# Reading a binder interface on a DinB-like protein, swap by swap

A phenylalanine sits on one helix of our target, a DinB-like domain-containing protein from Planctomycetaceae, and several side chains of an 82-residue minibinder gather around its ring.

Target sequence: MFARDLVLYGVNQKYLQSLVSGISTQEAKIQPMPGLNTPFWITGHLAISTDYARQLLGEELKCPPAWHKAFGPGSIPGNEQSITASMEELLAAVHAGHVDITTLLPSVNEAWAAQPNPVEFLVKNYPSTGDLMAHLLTTHEAIHLGQLSAWRRFRGLPAVSIG

Starting binder: QRVIEYSRAQKLKIFALFLLLYFEDVDVDAILEVIMDMDSSSSSSGDEERYMKKLYKAAKNNPKAREALKRFASSDGFDFFD

Structure prediction before any mutation:
Amino acid sequence: MFARDLVLYGVNQKYLQSLVSGISTQEAKIQPMPGLNTPFWITGHLAISTDYARQLLGEELKCPPAWHKAFGPGSIPGNEQSITASMEELLAAVHAGHVDITTLLPSVNEAWAAQPNPVEFLVKNYPSTGDLMAHLLTTHEAIHLGQLSAWRRFRGLPAVSIG
Amino acid sequence: QRVIEYSRAQKLKIFALFLLLYFEDVDVDAILEVIMDMDSSSSSSGDEERYMKKLYKAAKNNPKAREALKRFASSDGFDFFD
Repeated sequence: MFARDLVLYGVNQKYLQSLVSGISTQEAKIQPMPGLNTPFWITGHLAISTDYARQLLGEELKCPPAWHKAFGPGSIPGNEQSITASMEELLAAVHAGHVDITTLLPSVNEAWAAQPNPVEFLVKNYPSTGDLMAHLLTTHEAIHLGQLSAWRRFRGLPAVSIG
Repeated sequence: QRVIEYSRAQKLKIFALFLLLYFEDVDVDAILEVIMDMDSSSSSSGDEERYMKKLYKAAKNNPKAREALKRFASSDGFDFFD
């Protein structure tokens, strides 16, 4: 049911790790142009996004509330400066979330996936719970990984292939 | 295989969390407080009205978020707003 989405979820995890490889926490906070999302913010945002997927699966949130505030879509680049987590800690949280979702998702059935999306204001684009979950695993992460790839170009770093 | 049927309280918690993801100009601290309070308490009919009023106040500067809250509330026939 989600086998293809989980393949892409695995690709996204590997791509993230390659994109930030060798980038220190300090460098990850550098904003090379106004309004550009940084690797620190993007990695934190992907970490809290795994809590959204957990919640759809009936699981508890695992990221600190301070991260949801600092890395949320209403935050501006630089708001995350109060967060003392390292890039290693943020990446570990992304990985832990990916493991949790990959472990739990095969246990759901078609009735769960076919349920109307519980988030009414998203139903137009994601009619079912399964559609919203597929977005969180694939397109949502890919959008942000693309922003991270662009950040590397502005920093003069070499391109990283997704494969 | 696992079947997850969302209770009304779980739907509200999911809804509140996704308000943070999709709407700007909302009181993030107030919404997070509601979400955290839902985790620590048993749901009741009084709890939903209280949470909806807090979320509506938190969304005072975002008319689209307020409209979404009204549509969520109207699925049970509630009219807590204004």

That ring is the target's Phe121. Nearby, the binder's first helix lies against target Tyr52, Gln55 and Leu56, while its N-terminal loop runs past target Trp112 and Gln115. All structures and binding effects here are model predictions, not experimental findings.

Every swap is in the binder, and each step is compared with the parent sequence, the best design up to that point.

## Step 1: leucine 17 to methionine

Does a more flexible side chain matter in the first helix?

Prediction: It scores level with the parent sequence, so leucine stays. Methionine keeps the backbone hydrogen bond to target Tyr52 and the packing on Tyr52 and Gln55, and adds Leu61. The site seems to accept either hydrophobic shape.

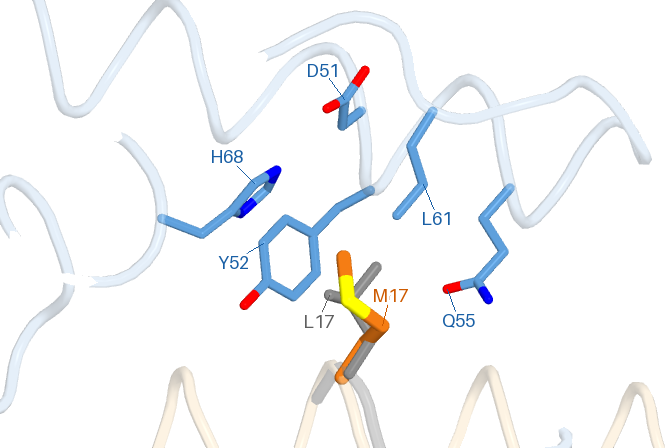
Leucine 17 to methionine near target Tyr52, Gln55 and Leu61, with the old side chain gray, the new one orange and target residues blue. The close-ups each come from a single predicted structure, whose polar contacts are dashed; the text goes by what most predictions agree on, which may be fewer bonds.

## Step 2: glutamine 1 to serine, glutamate 5 to isoleucine, lysine 13 to arginine, aspartate 39 to glutamate

What comes of changing the N-terminal loop and the first two helices together?

Prediction: A gain, and all four swaps carry forward. Ile5 rests on target Gln115, which glutamate only grazed. The longer Glu39 hydrogen-bonds to target Gln55 and the Leu61 backbone, though it remains near the like-charged Glu60. Arg13 keeps lysine's contacts with Gln55, while Ser1 loosens its hold on target Asn109. No single swap can take the credit.

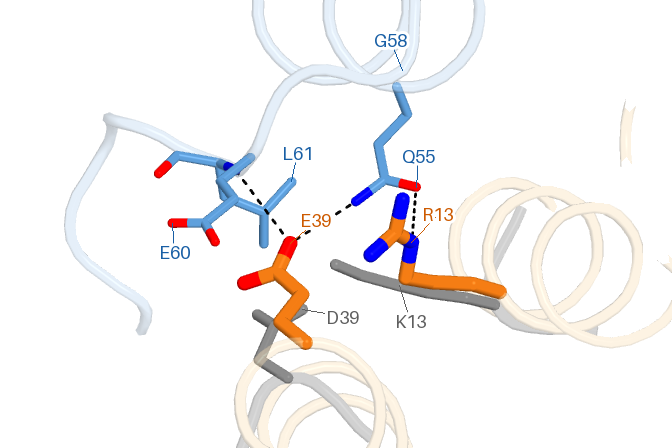
Aspartate 39 to glutamate and lysine 13 to arginine, with target Gln55, Glu60 and Leu61.

## Step 3: leucine 21 to methionine

How does methionine fare further along the first helix?

Prediction: It scores above the parent sequence and is kept. Met21 retains leucine's packing and backbone hydrogen bond with target Tyr52, and also reaches His45. An unbranched side chain may fit this spot more easily.

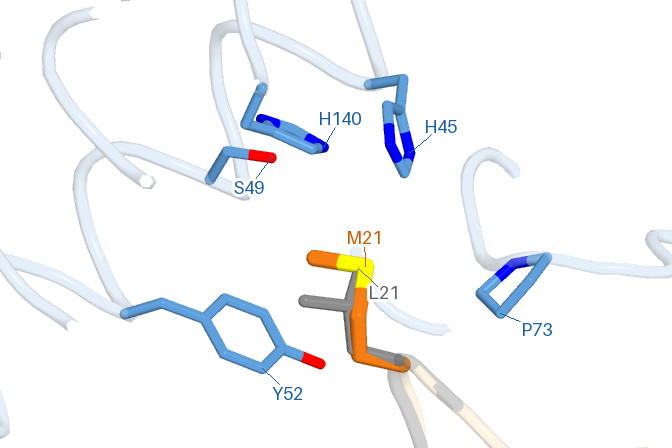
Leucine 21 to methionine, with target His45 and Tyr52.

## Step 4: arginine 13 to serine, tyrosine 22 to lysine

What happens when the first helix trades these two side chains?

Prediction: A loss. Ser13 still hydrogen-bonds to target Gln55 but no longer packs against it. Tyr22 covered target Phe121 and Leu122, whereas lysine reaches only Phe121. A charge probably suits that greasy patch less than a ring, though either swap could be responsible.

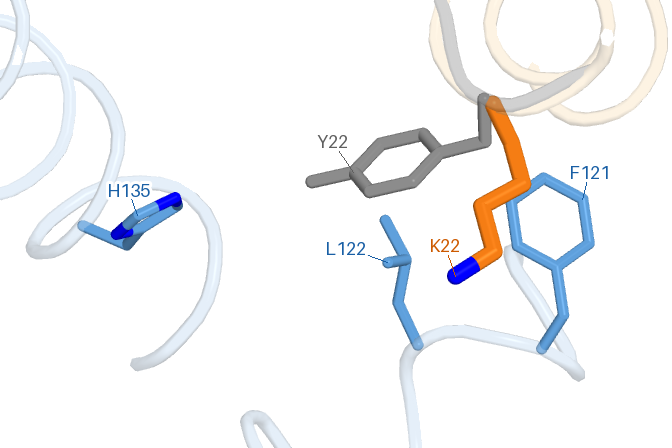
Tyrosine 22 to lysine, with target Phe121 and Leu122.

## Step 5: serine 1 to glutamate, phenylalanine 18 to tyrosine, glutamate 39 to arginine, alanine 68 to lysine

How does the interface respond to new charges and a hydroxyl?

Prediction: This set scores below the parent sequence. Tyr18 keeps its packing and adds a hydrogen bond to the target's Tyr52 backbone, but brings a polar group among hydrophobic neighbors. Arg39 removes the like-charge pairing with target Glu60, yet forfeits both of glutamate's hydrogen bonds. Glu1 touches target Asn109, and Lys68 sets a charge by Phe121. The costs cannot be separated.

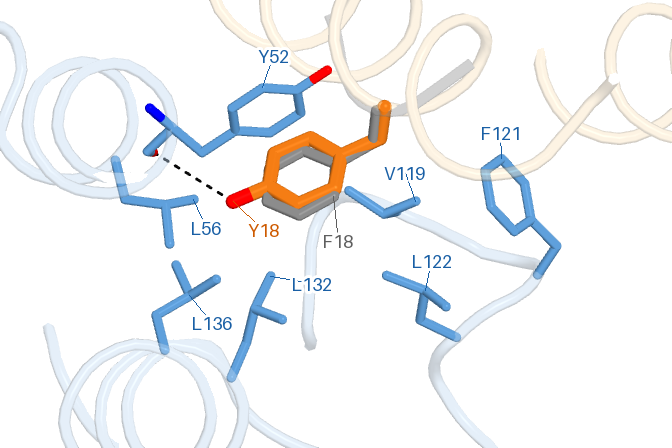
Phenylalanine 18 to tyrosine, with target Tyr52, Val119, Leu122 and Leu132.

## Step 6: leucine 17 to isoleucine, glutamate 39 to isoleucine

What do two isoleucines do beside target Leu61?

Prediction: The loss is large. Ile17 keeps leucine's packing partners but drops the backbone hydrogen bond to target Tyr52, perhaps because branching near the backbone sits awkwardly in this helix. Ile39 touches Leu61, but its side chain cannot make glutamate's hydrogen bonds.

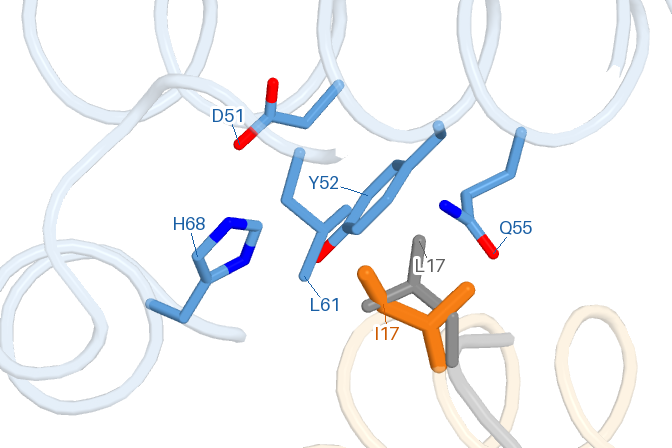
Leucine 17 to isoleucine, with target Tyr52, Gln55 and Leu61.

## Step 7: valine 3 to alanine, tyrosine 6 to asparagine, methionine 21 to isoleucine, leucine 32 to isoleucine

What follows from two smaller loop residues and two helical isoleucines?

Prediction: The design scores far below the parent sequence, and its placement is too uncertain to read new contacts. Tyr6 had hydrogen-bonded to target Trp112 and the Leu56 backbone while packing on Leu56, Gln115, Pro118 and Thr129. Asparagine is probably too small for that role, making it a suspect, but only one of four.

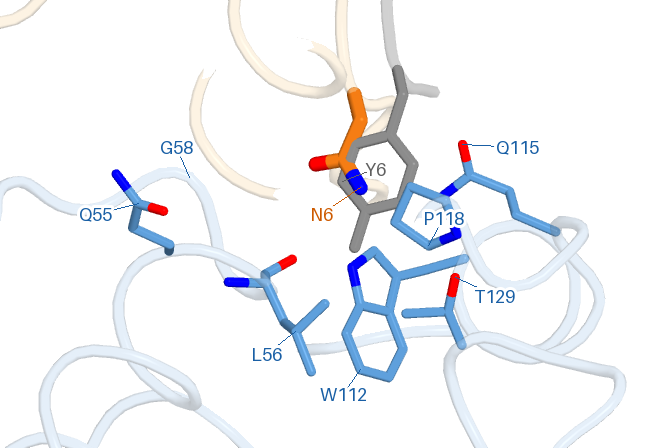
Tyrosine 6 to asparagine, with target Leu56, Trp112, Gln115 and Pro118.

## Step 8: isoleucine 4 to tyrosine, isoleucine 14 to glutamate, glutamate 39 to asparagine, phenylalanine 72 to glutamine

How does a more polar binding face compare?

Prediction: It scores below the parent sequence. Glu14 keeps isoleucine's neighbors, but a charge against target Leu56 and Pro118 is likely costly. Tyr4 loses target Leu57, and Asn39 lacks glutamate's hydrogen bonds. Gln72, in the fourth helix, gains bonds to the target backbone at Pro118 and Glu120 without rescuing the set.

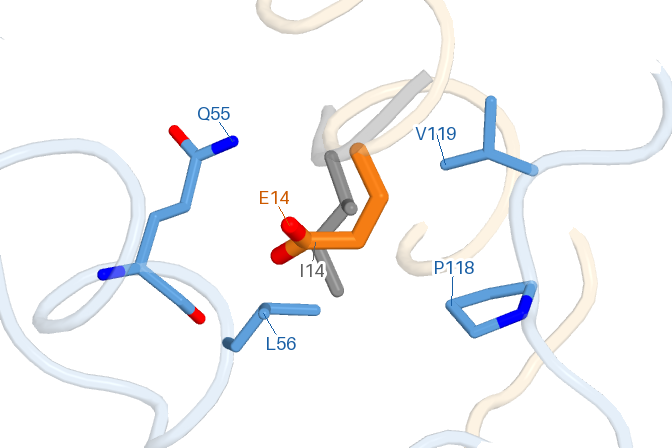
Isoleucine 14 to glutamate, with target Gln55, Leu56 and Pro118.

## Step 9: arginine 13 to isoleucine, leucine 32 to isoleucine

What does an isoleucine in each of the first two helices change?

Prediction: A large loss results. Ile13 touches target Gln55 but gives up arginine's hydrogen bond. Position 32 shifts from target Pro65 and His68 to His68 and Lys69. The binder's N-terminal loop also sheds contacts, so the effect may spread beyond the two sites.

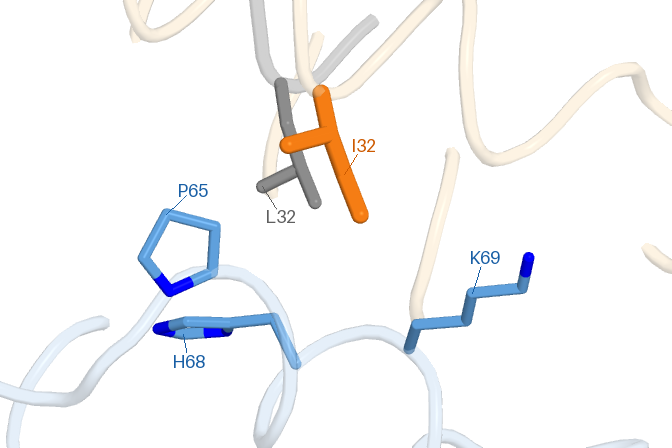
Leucine 32 to isoleucine, with target Pro65, His68 and Lys69.

## Step 10: leucine 32 to glutamine

How does a polar side chain fare at this second-helix position?

Prediction: Glutamine scores below leucine. It hydrogen-bonds to the target's Pro65 backbone but abandons the packing on Pro65 and His68. This lone swap suggests that leucine's nonpolar fit is worth more than the new bond.

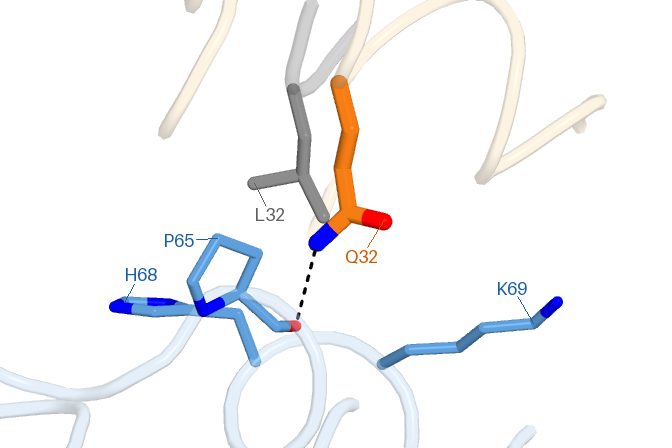
Leucine 32 to glutamine, with target Pro65 and His68.

## Step 11: phenylalanine 72 to leucine

Does the ring in the fourth helix matter?

Prediction: There is no clear change, and phenylalanine stays. It only brushed target Pro118 and Glu120, and leucine makes no lasting contact, so there was probably little to lose.

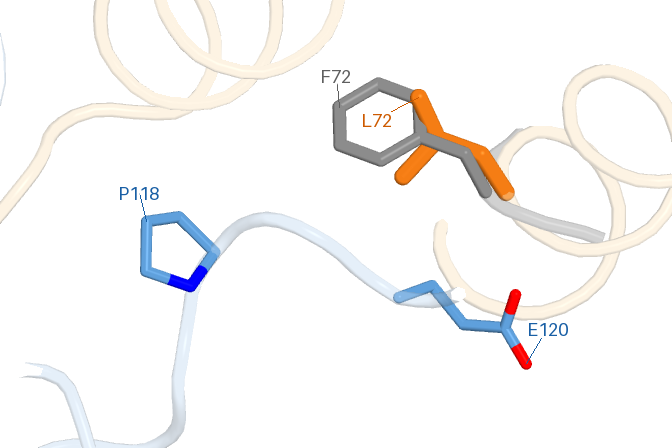
Phenylalanine 72 to leucine, with target Pro118 and Glu120.

## Step 12: isoleucine 4 to tyrosine, arginine 13 to tyrosine, leucine 19 to valine, glutamate 39 to threonine

What do two added rings and two shorter side chains bring?

Prediction: Together they score far below the parent sequence. Tyr4 loses isoleucine's packing on target Leu57 and Trp112. Tyr13 and Thr39 both give up hydrogen bonds to target Gln55, which may compound the damage. Val19, like leucine, only skims target Phe121.

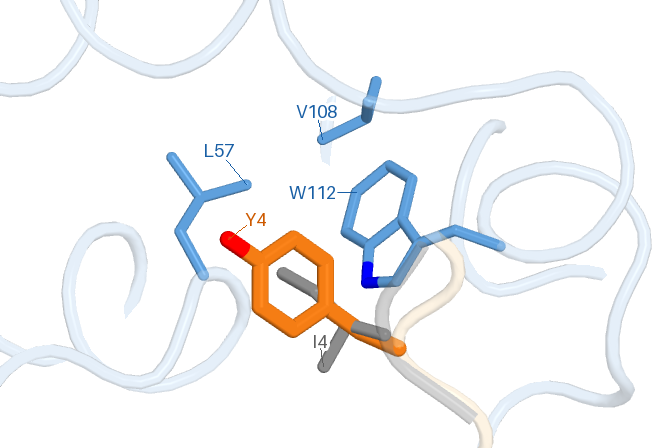
Isoleucine 4 to tyrosine, with target Leu57 and Trp112.

## Step 13: arginine 13 to leucine, leucine 17 to tyrosine, phenylalanine 18 to tryptophan, leucine 32 to isoleucine

How do larger aromatics and two aliphatic swaps fare?

Prediction: The outcome is a large loss. Tyr17 adds target His68, and Trp18 adds Phe121 and Leu136, but Leu13 nearly lets go of Gln55 and Ile32 trades Pro65 and His68 for Lys69. The bigger rings may crowd the interface; touching more residues need not mean fitting better.

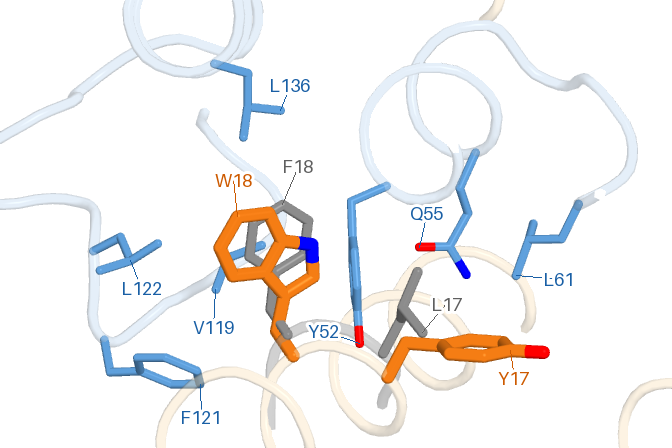
Phenylalanine 18 to tryptophan and leucine 17 to tyrosine, with target Tyr52, Phe121 and Leu136.

## Step 14: isoleucine 4 to glycine, methionine 21 to glycine

What happens when two side chains are removed?

Prediction: The pair scores above the parent sequence, and both glycines carry forward. Each loses its packing but keeps its backbone hydrogen bond, Gly4 to target Gln115 and Gly21 to Tyr52. The binder's Val3 takes over target Leu57 and Trp112, and its Tyr6 now packs on Trp112 too. Glycine may let the loop settle differently, but neither swap is isolated, and the contacts do not explain what Gly21 contributes.

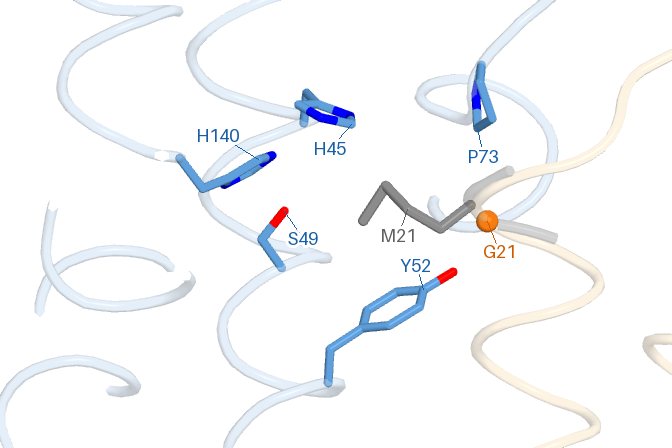
Methionine 21 to glycine, with target His45 and Tyr52.

## Step 15: serine 1 to glutamine, valine 3 to isoleucine

Does extra size at the N-terminus matter?

Prediction: The design scores about even, so neither swap is kept. Ile3 covers target Leu57 and Trp112 just as valine did. Gln1 loses serine's contact with target Ser107, apparently a minor one.

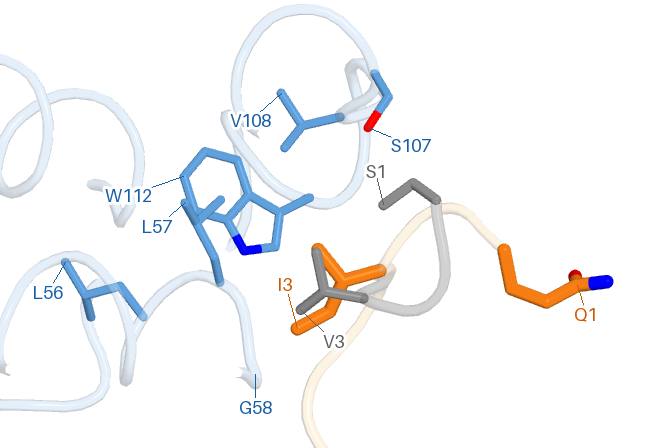
Valine 3 to isoleucine and serine 1 to glutamine, with target Leu57, Ser107 and Trp112.

## Step 16: leucine 17 to glutamine, arginine 71 to leucine

What if one position turns polar and another nonpolar?

Prediction: The combination brings a loss. Gln17 holds target Tyr52 and Gln55 but misses the hydrophobic Leu61. Leu71, in the fourth helix, still touches target Glu120 but cannot form arginine's salt bridge. Either could explain the drop.

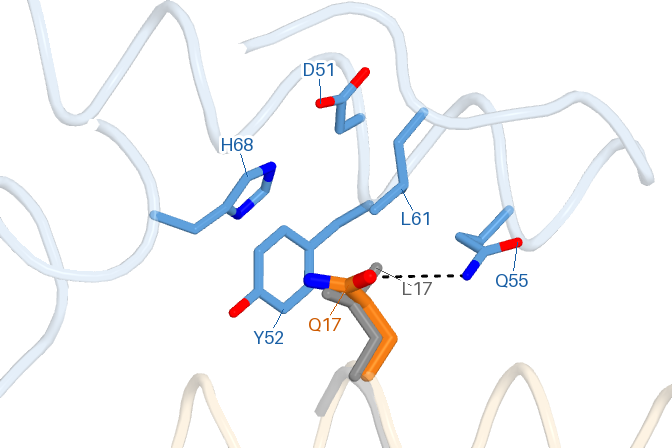
Leucine 17 to glutamine, with target Tyr52, Gln55 and Leu61.

## Step 17: arginine 2 to proline, phenylalanine 15 to leucine, leucine 20 to valine, glycine 46 to alanine

How do swaps across the N-terminal loop and first and third helices add up?

Prediction: There is neither a clear gain nor a loss, and the parent sequence stands. Pro2 drops the salt bridge to target Glu59, while Leu15 still packs on Phe121. Position 20 stays marginal and position 46 stays out of contact. These sites look tolerant, although opposing effects could cancel.

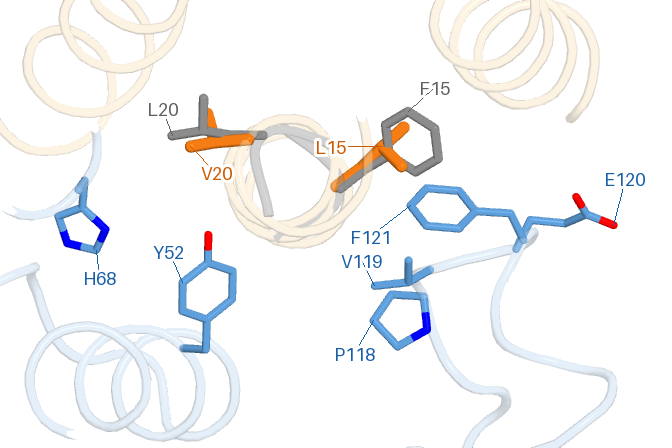
Phenylalanine 15 to leucine and leucine 20 to valine, with target Tyr52, His68 and Phe121.

## The final design

The best design comes from step 14 and is predicted to score far above the start, with a confidently modelled interface. It carries Ser1, Gly4, Ile5, Arg13, Gly21 and Glu39.

Final binder: SRVGIYSRAQKLRIFALFLLGYFEDVDVDAILEVIMDMESSSSSSGDEERYMKKLYKAAKNNPKAREALKRFASSDGFDFFD

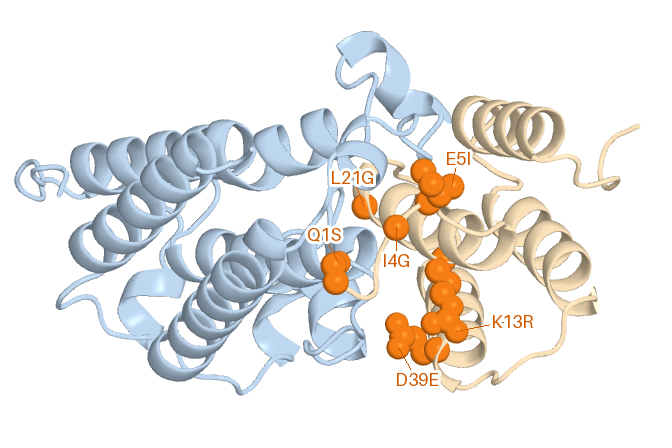
The final complex, with the target pale blue, the binder pale orange and side chains that differ from the start as orange spheres.

## What this target wants

The predictions favor a hydrophobic first helix: binder Ile14 against target Leu56 and Pro118, leucine or methionine at 17 against Tyr52 and Leu61, Phe18 among Tyr52, Val119, Leu122 and Leu132, and Tyr22 over Phe121 and Leu122. In the binder's loop, they favor Tyr6 for both packing and hydrogen bonding, with valine or isoleucine at 3 covering target Leu57 and Trp112. Glycines serve at 4 and 21, at least as a pair, with their backbones supplying the bonds.

Further out, the predictions favor binder Leu32 on target Pro65 and Arg71 paired with target Glu120. Designs that replaced binder Arg13 or Glu39 all scored lower, though always alongside other swaps, and neither residue retains its hydrogen bonds in the final model.

Glutamine at binder position 32 is the clearest thing to avoid. Evidence from combined swaps also argues against isoleucine at 17 or 32, larger rings at 17 and 18, shrinking Tyr6, and placing charges against the target's hydrophobic patches.